The target is an Arm DNA-binding domain-containing protein from Alistipes, and the sequence used may represent a single domain of it. Its binding site is a set of strands rich in lysine and arginine, together with adjoining loops and helices.

Target sequence: MYSWKQDGISVKVVLDKRYLRNNGAYPIRIRVIYKRILKEFNTGIEATPLEWEKIKSSKAKAFLGIQQHIKERFEMIVQITERLSEKQEFSIAALKSLFYEVTCPSLKVDKGQ

Starting binder, a 92-residue minibinder: DDVEYTAEDLLRMQLRGYKRAKENGEEPDYRDIFLGNAYMAEDEEDYLELVEMVIDSIKEDPEEVEKIISKYVNMSVEELLRIGEEIREELQ

Co-folded model of the target and the binder:
């Protein structure tokens, strides 16, 4: 799935298997690693490991909405990260503040399956 | 919902898992302290990043790491670092 690295900052979309949800699903999160801090941002989407493989690779219309939602959050986080890094102001705290300044609408998006 | 961990937090999580396995009569491997994050990793690149976070924590503040590990295992911080560096080399 999407991955971005620059200036010692790593941003990646992951299935977080530490948090089993109902029906064998796990949350899809955007993981940012910088220095000694790991931060994950919620996408509001959950998937089983099988669904996750389909979300990563399927061109079927059934997955298009989920893929677009994940892409939009990923790109937003990357754009904020790039801007902060270019200014030499990047920190996980700064990213978190700017990301949540955009009033986060409730992103309770059910699985499209 | 939001998740934020330091490298020390990750180390504690894995050490708790290691200690629980020992208490249950299992024979966990010290390498599991680094590789037990498999549920967090998609591939070897992810494993490498997580291992590097823990190695950096050990190098940056070995006295703090010694205090952390002494609650869970009977090993030196130098031994923990050696194991981490071996795993990092294997993942290259």
């Amino acid at each position: 799935m999407y991955s971005w690295k620059q200036d010692g900052i790593s941003v990646k979309v992951v299935l977080d298997k530490r948090y089993l949800r109902n029906n064998g699903a796990y949350p899809i999160r955007i993981r940012v690693i910088y220095k000694r801090i790991l931060k994950e941002f919620n996408t509001g989407i959950e998937a089983t490991p099988l669904e996750w493989e389909k979300i990563k690779s399927s061109k079927a219309k059934a997955f298009l909405g989920i893929q677009q939602h994940i892409k939009e959050r990923f790109e937003m986080i990357v754009q904020i990260t790039e801007r902060l890094s270019e200014k030499q102001e990047f920190s996980i705290a700064a990213l978190k503040s700017l990301f949540y300044e955009v009033t986060c609408p409730s992103l309770k998006v059910d699985k499209g399956q | 919902d939001d998740v934020e961990y330091t490298a020390e937090d990750l180390l504690r999580m894995q050490l708790r898992g290691y200690k629980r396995a020992k208490e249950n009569g299992e024979e966990p491997d010290y390498r599991d302290i680094f590789l037990g994050n498999a549920y967090m990793a998609e591939d070897e690149e992810d494993y490498l990043e997580l291992v590097e976070m823990v190695i950096d924590s050990i190098k940056e503040d070995p006295e703090e790491v010694e205090k952390i590990i002494s609650k869970y295992v009977n090993m030196s911080v130098e031994e923990l670092l050696r194991i981490g560096e071996e795993i990092r080399e294997e993942l290259q």

All structures and changes in binding described here are computed, not measured in the laboratory. The binder begins with a short strand that pairs with the target's backbone at L38 and E40, while its first three helices and a connecting loop face the rest of the site. Every swap is made in the binder, and each variant is built on and compared with the working design, the best one so far.

With Y39→M, binding is predicted to be about the same. Binder Y39, in the second helix, lies against the target's loop residues K17 and R18, whereas methionine only grazes K17. The ring's contact at this edge appears to contribute little, and the swap is not kept.

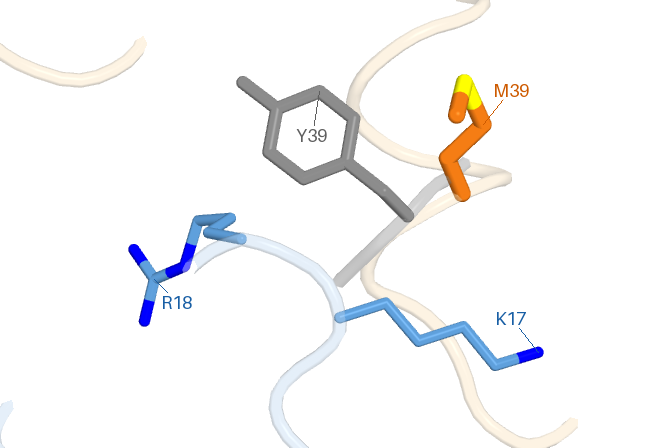
Y39→M beside target K17 and R18, with the old side chain in gray, the new one in orange and target residues in blue. The close-ups each come from a single predicted structure, whose polar contacts are dashed; a bond that most other predictions lack is treated as absent in the text.

The E4→K variant is predicted to bind far worse. In the binder's strand, E4 rests on target I37 and K39 and forms a salt bridge with target K96. The variant has no reliable pose, but placing a positive charge near two lysines plausibly turns attraction into repulsion.

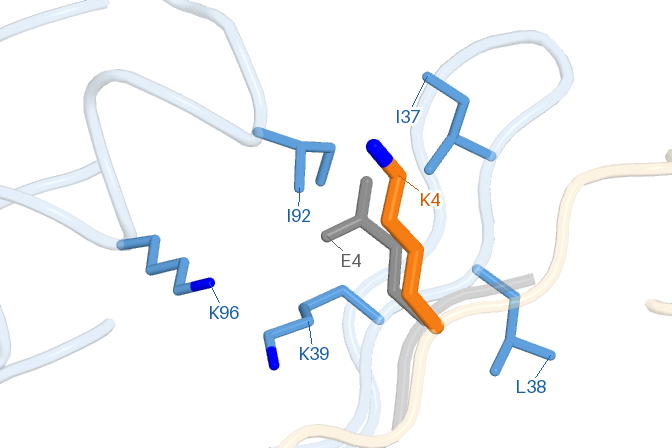
E4→K with target I37, L38, K39, I92 and K96.

Together, E8→D and D43→K are predicted to make binding much worse. Binder E8, in the first helix, pairs with target R36, and the binder's loop residue D43 pairs with target K12. One swap shortens an acid and the other reverses a charge, so either could disrupt a salt bridge. No dependable pose emerges, and their effects cannot be separated.

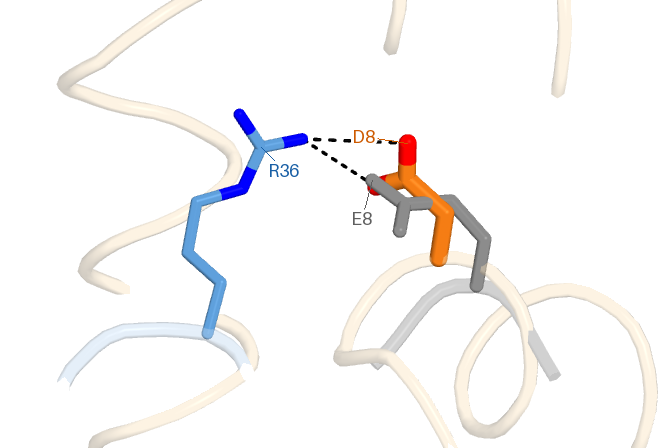
E8→D next to target R36.

A7→G is predicted to bind worse. Position 7, in the binder's first helix, keeps its backbone hydrogen bond to target R36. Elsewhere, binder V3 gains contact with target E40, and binder D1 loses its hydrogen bond to target R29. These shifts do not clearly explain the result, though glycine's flexibility may loosen the start of the helix.

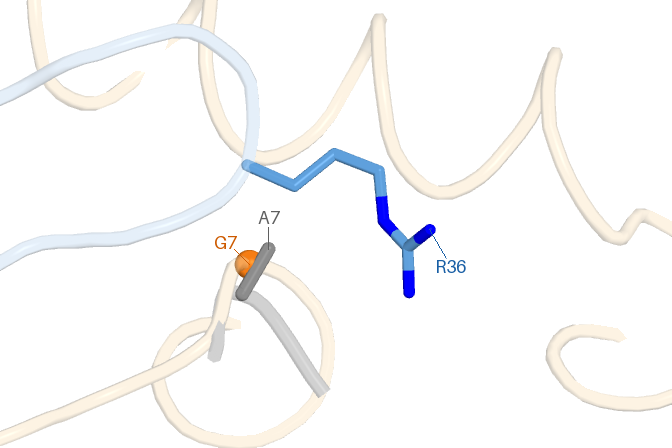
A7→G next to target R36.

At the same position, A7→Q is predicted to bind far worse, and the complex cannot be modelled with confidence. Alanine's backbone bond holds it close to target R36, where glutamine may be too large. Taken with the glycine result, this suggests a need for a small residue that also favors a helix.

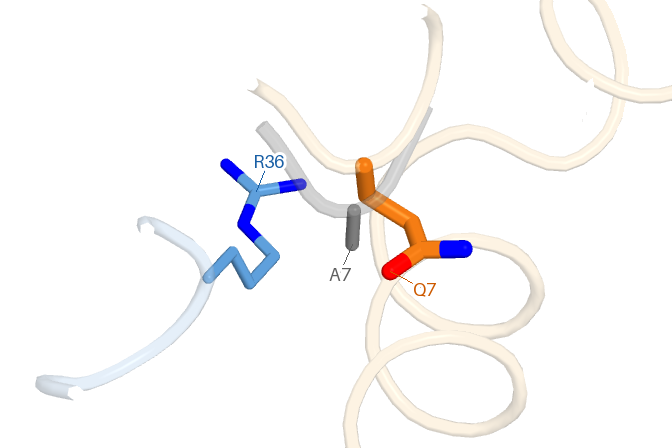
A7→Q next to target R36.

Predicted binding is worse with E4→I. Isoleucine still touches target K39 and trades target I37 for I92, but it cannot form the salt bridge to target K96. Although binder E42 gains contact with target K12, binder V3 loses its backbone pairing with target E40 and its contact with Y19, and binder D1 lets go of target R29. Both replacements of E4 thus point to a preference for an acid, with neutralization less costly than charge reversal.

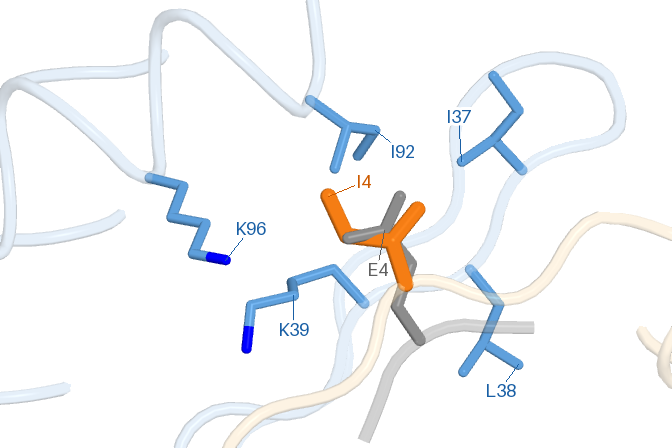
E4→I with target I37, L38, K39, I92 and K96.

The variant carrying D1→L and M13→W is also predicted to bind worse. The backbone hydrogen bond of the binder's first residue moves from target R29 to N42. In the first helix, tryptophan lies against target R18, which methionine scarcely reached. Binder M40 gains contact with target L38, while binder V3 parts from target Y19. The added packing brings no net benefit, and neither swap can be singled out.

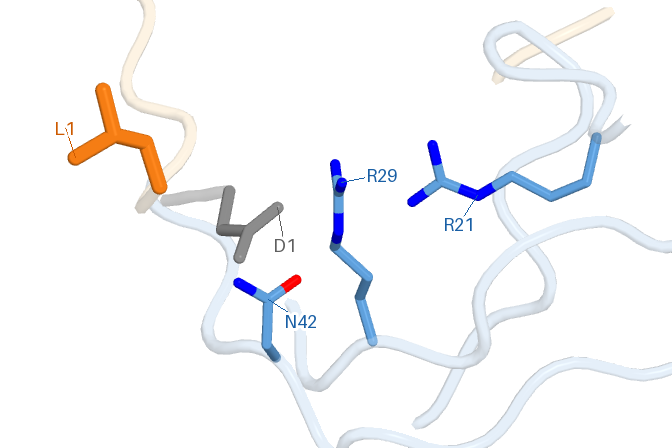
D1→L with target R21, R29 and N42.

M40→G leaves predicted binding essentially unchanged. Binder M40, in the second helix, packs against target R18 and R31 and makes a backbone hydrogen bond to R31, while glycine hardly meets either. Binder Y39 and M53 also lose contact with target R18 and L38, respectively. New packing of binder L10 on target L38 and binder V3 on target E40 may compensate. The working design keeps M40.

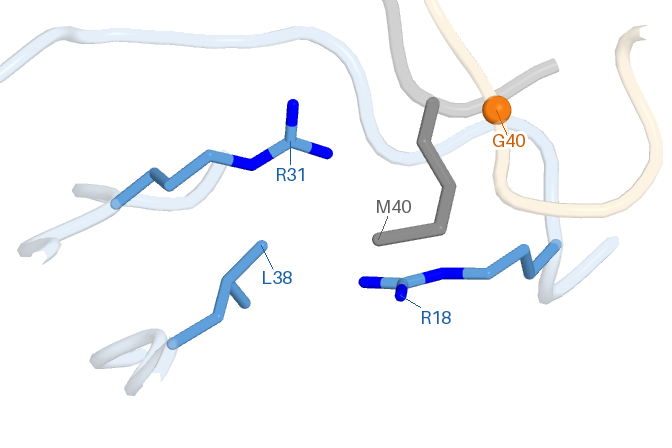
M40→G with target R18, R31 and L38.

Combining M13→Q with E42→P gives a variant predicted to bind far worse, with no trustworthy pose. Binder M13 only brushes target R18. The binder's loop residue E42, by contrast, hydrogen bonds to the backbone of target L15 and to W52, packs against W52 and forms a salt bridge with target K56. Proline cannot supply these polar interactions, making it the likelier cause, although it is not tested alone.

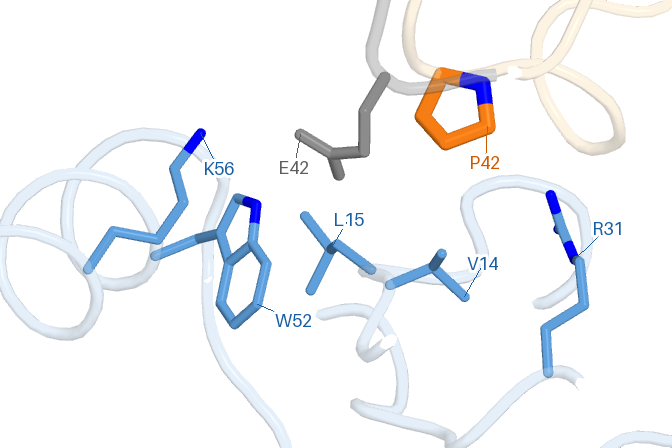
E42→P, with the variant laid onto the earlier design's pose, near target V14, L15, R31, W52 and K56.

D2→G and E4→I together are predicted to bind worse. Binder D2 forms a salt bridge with target K39 and both hydrogen bonds to and lies against target Y100, while binder E4 pairs with target K96. The variant lacks both acids, and its placement is uncertain. Since E4→I is unfavorable by itself, the result says little about D2.

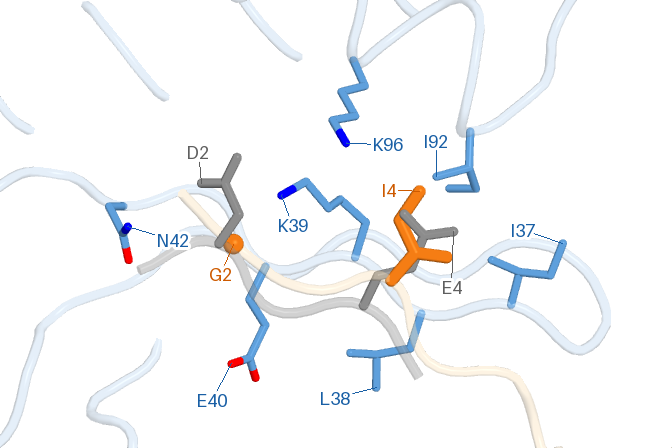
D2→G and E4→I with target I37, L38, K39, E40, N42, I92 and K96.

For E45→P, the prediction is worse binding. Binder E45, early in the third helix, forms a salt bridge with target K5, whereas proline merely skims target K12. The preceding loop also changes partners. Binder E42 loses its hydrogen bond to target W52 and its salt bridge to target K56, and binder D43 takes over K56 but comes near the like charge of target E53. Binder E44 gains a backbone bond to target K12, and binder M40 loses its own to target R31. This rearrangement may matter more than the missing charge.

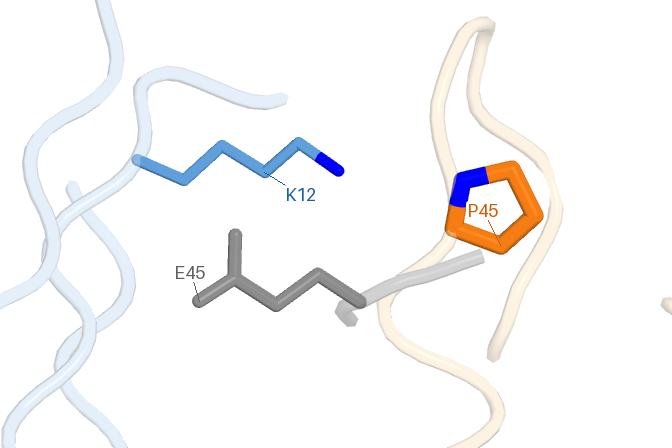
E45→P near target K12, with the old binder laid onto the new pose.

One residue further along, D46→P is predicted to bind far worse. Binder D46 lies against target K12 and forms a salt bridge with it. Proline removes the charge and may distort the third helix, but without a credible pose these explanations cannot be told apart.

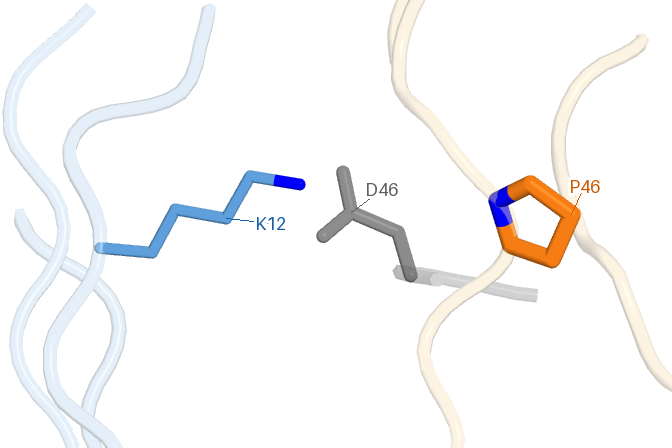
D46→P next to target K12.

E45→D with L50→M is predicted to bind better, and this variant becomes the working design. The shorter acid at 45 gives up the salt bridge to target K5 and has no consistent partner. In the same helix, L50 is only marginally in touch with target I33 and L38, whereas the longer, flexible methionine settles against target R31 and L38. Binder E42 gains packing on target K12, and binder E49 exchanges its hydrogen bond to target S10 for packing. Binder D1 and Y39 lose their contacts with target R29 and R18. A closer fit at 50 is a reasonable explanation, though neither swap is isolated.

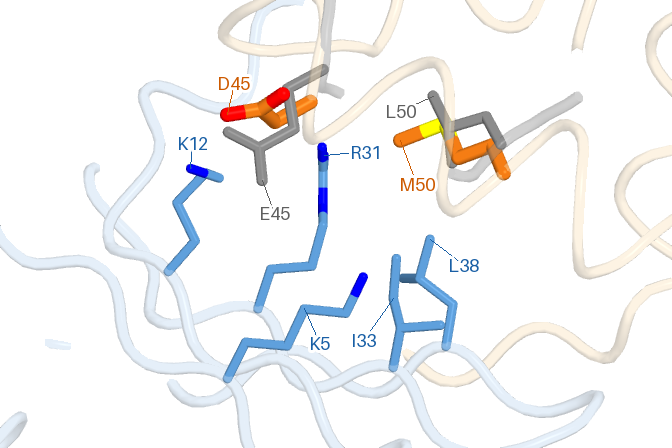
E45→D and L50→M with target K5, K12, R31, I33 and L38.

Pairing E8→D with D46→E is predicted to make binding far worse. Shortening binder E8 breaks its salt bridge and leaves it almost out of reach of target R36. Binder D46 now pairs with target R31 and rests on K12, and glutamate retains both while adding packing on target R31 and I33. However, binder M50 loses contact with target L38, and binder E42 no longer bonds to the backbone of target L15. E8→D has now appeared in two strongly unfavorable variants, which casts suspicion on it, but crowding at 46 is also possible.

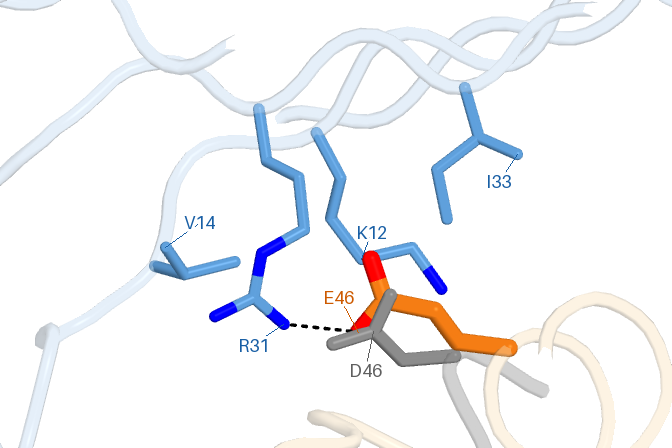
D46→E with target K12, V14, R31 and I33.

Much worse binding is likewise predicted for M50→V with M53→V, and no convincing pose is found. From the binder's third helix, M50 reaches target R31 and L38, and M53 covers target I33, R36, I37 and L38. Valine is shorter and less suited to helices, so the pair probably leaves this largely hydrophobic patch underfilled.

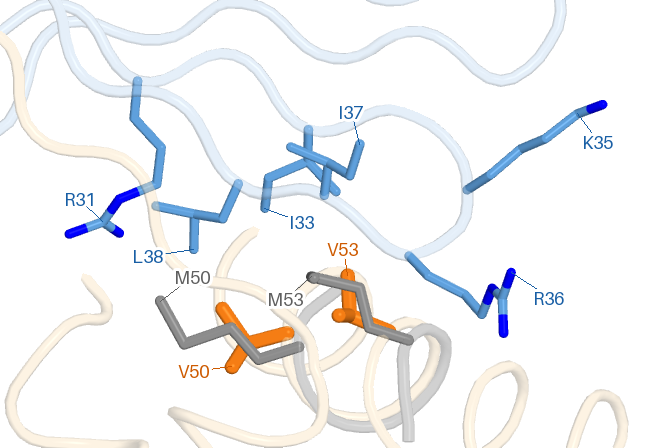
M50→V and M53→V with target R31, I33, K35, R36, I37 and L38.

Y5→D and E63→D are predicted to bind about as well as the working design, and are not carried forward. In the binder's strand, aspartate replaces the tyrosine's packing and hydrogen bond to target R18 with a salt bridge, preserving the backbone pairing with target L38. Binder D1 regains its bond to target R29. Position 63, in the fourth helix, has no lasting target contact with either acid.

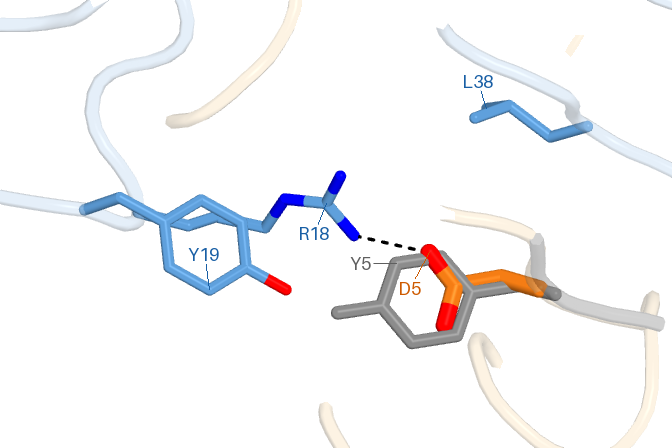
Y5→D with target R18, Y19 and L38.

D56→W is predicted to bind better and joins the working design. Binder D56, in the third helix, makes only glancing contact with target R36, but tryptophan packs against both K35 and R36. A broad aromatic ring suits the long hydrocarbon stems and positive ends of these side chains. That contact apparently outweighs the loss of binder D2's hydrogen bond to target Y100 and binder E60's packing on target R36.

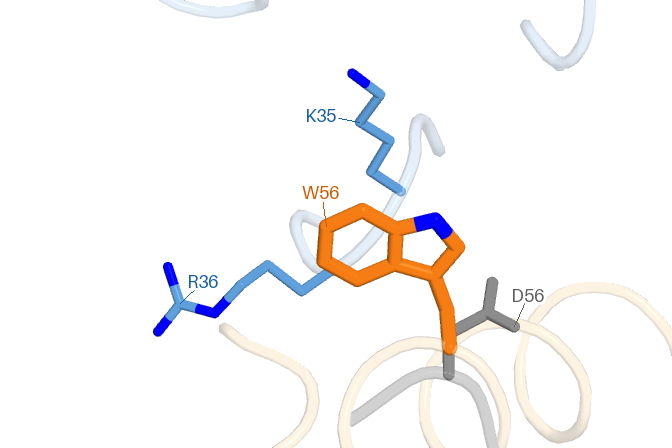
D56→W with target K35 and R36.

With Y5→L and E49→D, predicted binding hardly changes, and the working design stands. Leucine gives up the tyrosine's hydrogen bonds to target R18 and Y19 and its packing on R18 and L38, but keeps the backbone pairing with L38. In the third helix, D49 retains the salt bridge to target K5 and contact with I33, replacing packing on K5 and S10 with a hydrogen bond to S10. Binder E4 loses contact with target K39, while binder D45 gains salt bridges to target K5 and K12, which may offset the losses.

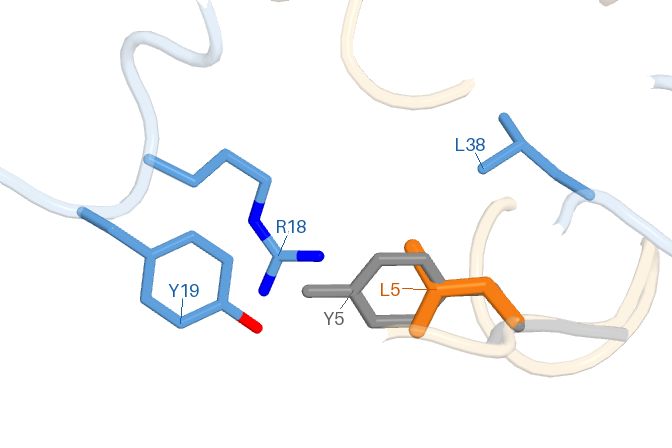
Y5→L with target R18, Y19 and L38.

The best design overall carries E45→D, L50→M and D56→W. It is predicted to bind far better than the starting binder, and its interface is modelled with confidence.

Final binder: DDVEYTAEDLLRMQLRGYKRAKENGEEPDYRDIFLGNAYMAEDEDDYLEMVEMVIWSIKEDPEEVEKIISKYVNMSVEELLRIGEEIREELQ

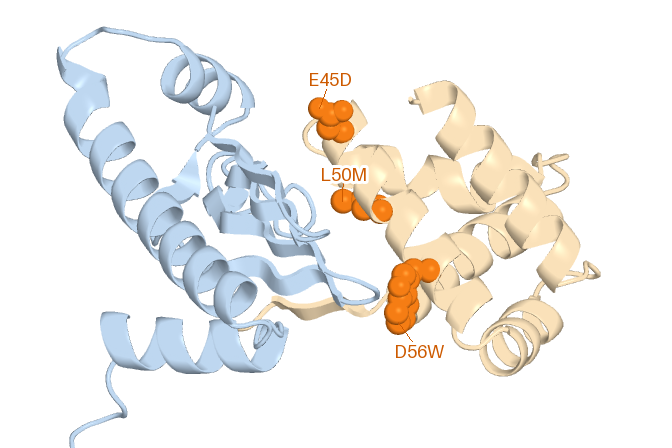
The final complex, with the target in pale blue, the binder in pale orange and the side chains that differ from the start as orange spheres.

For this target, the predictions favor a binder that combines backbone pairing, well-placed acids and large packing side chains. Binder residues 3, 5 and 7 hydrogen bond to the backbone of target E40, L38 and R36, and alanine is preferred at 7 over glycine or glutamine. Single swaps support glutamate at binder position 4, beside target K39, and aspartate over proline at 46, beside target K12 and R31. Combined swaps suggest, less firmly, retaining binder E8 for target R36, binder E42 for target L15, W52 and K56, and binder D43 for target K12.

Along the third helix, the predictions favor methionines at 50 and 53 over the surface around target I33 and L38, and tryptophan at 56 against target K35 and R36. The side chains at binder positions 5, 39 and 40 appear more adaptable, and 49 may accept either acid. The changes to avoid are positive charges facing the target's lysines, proline in or just before the start of the third helix, and short, branched replacements for the pair of methionines.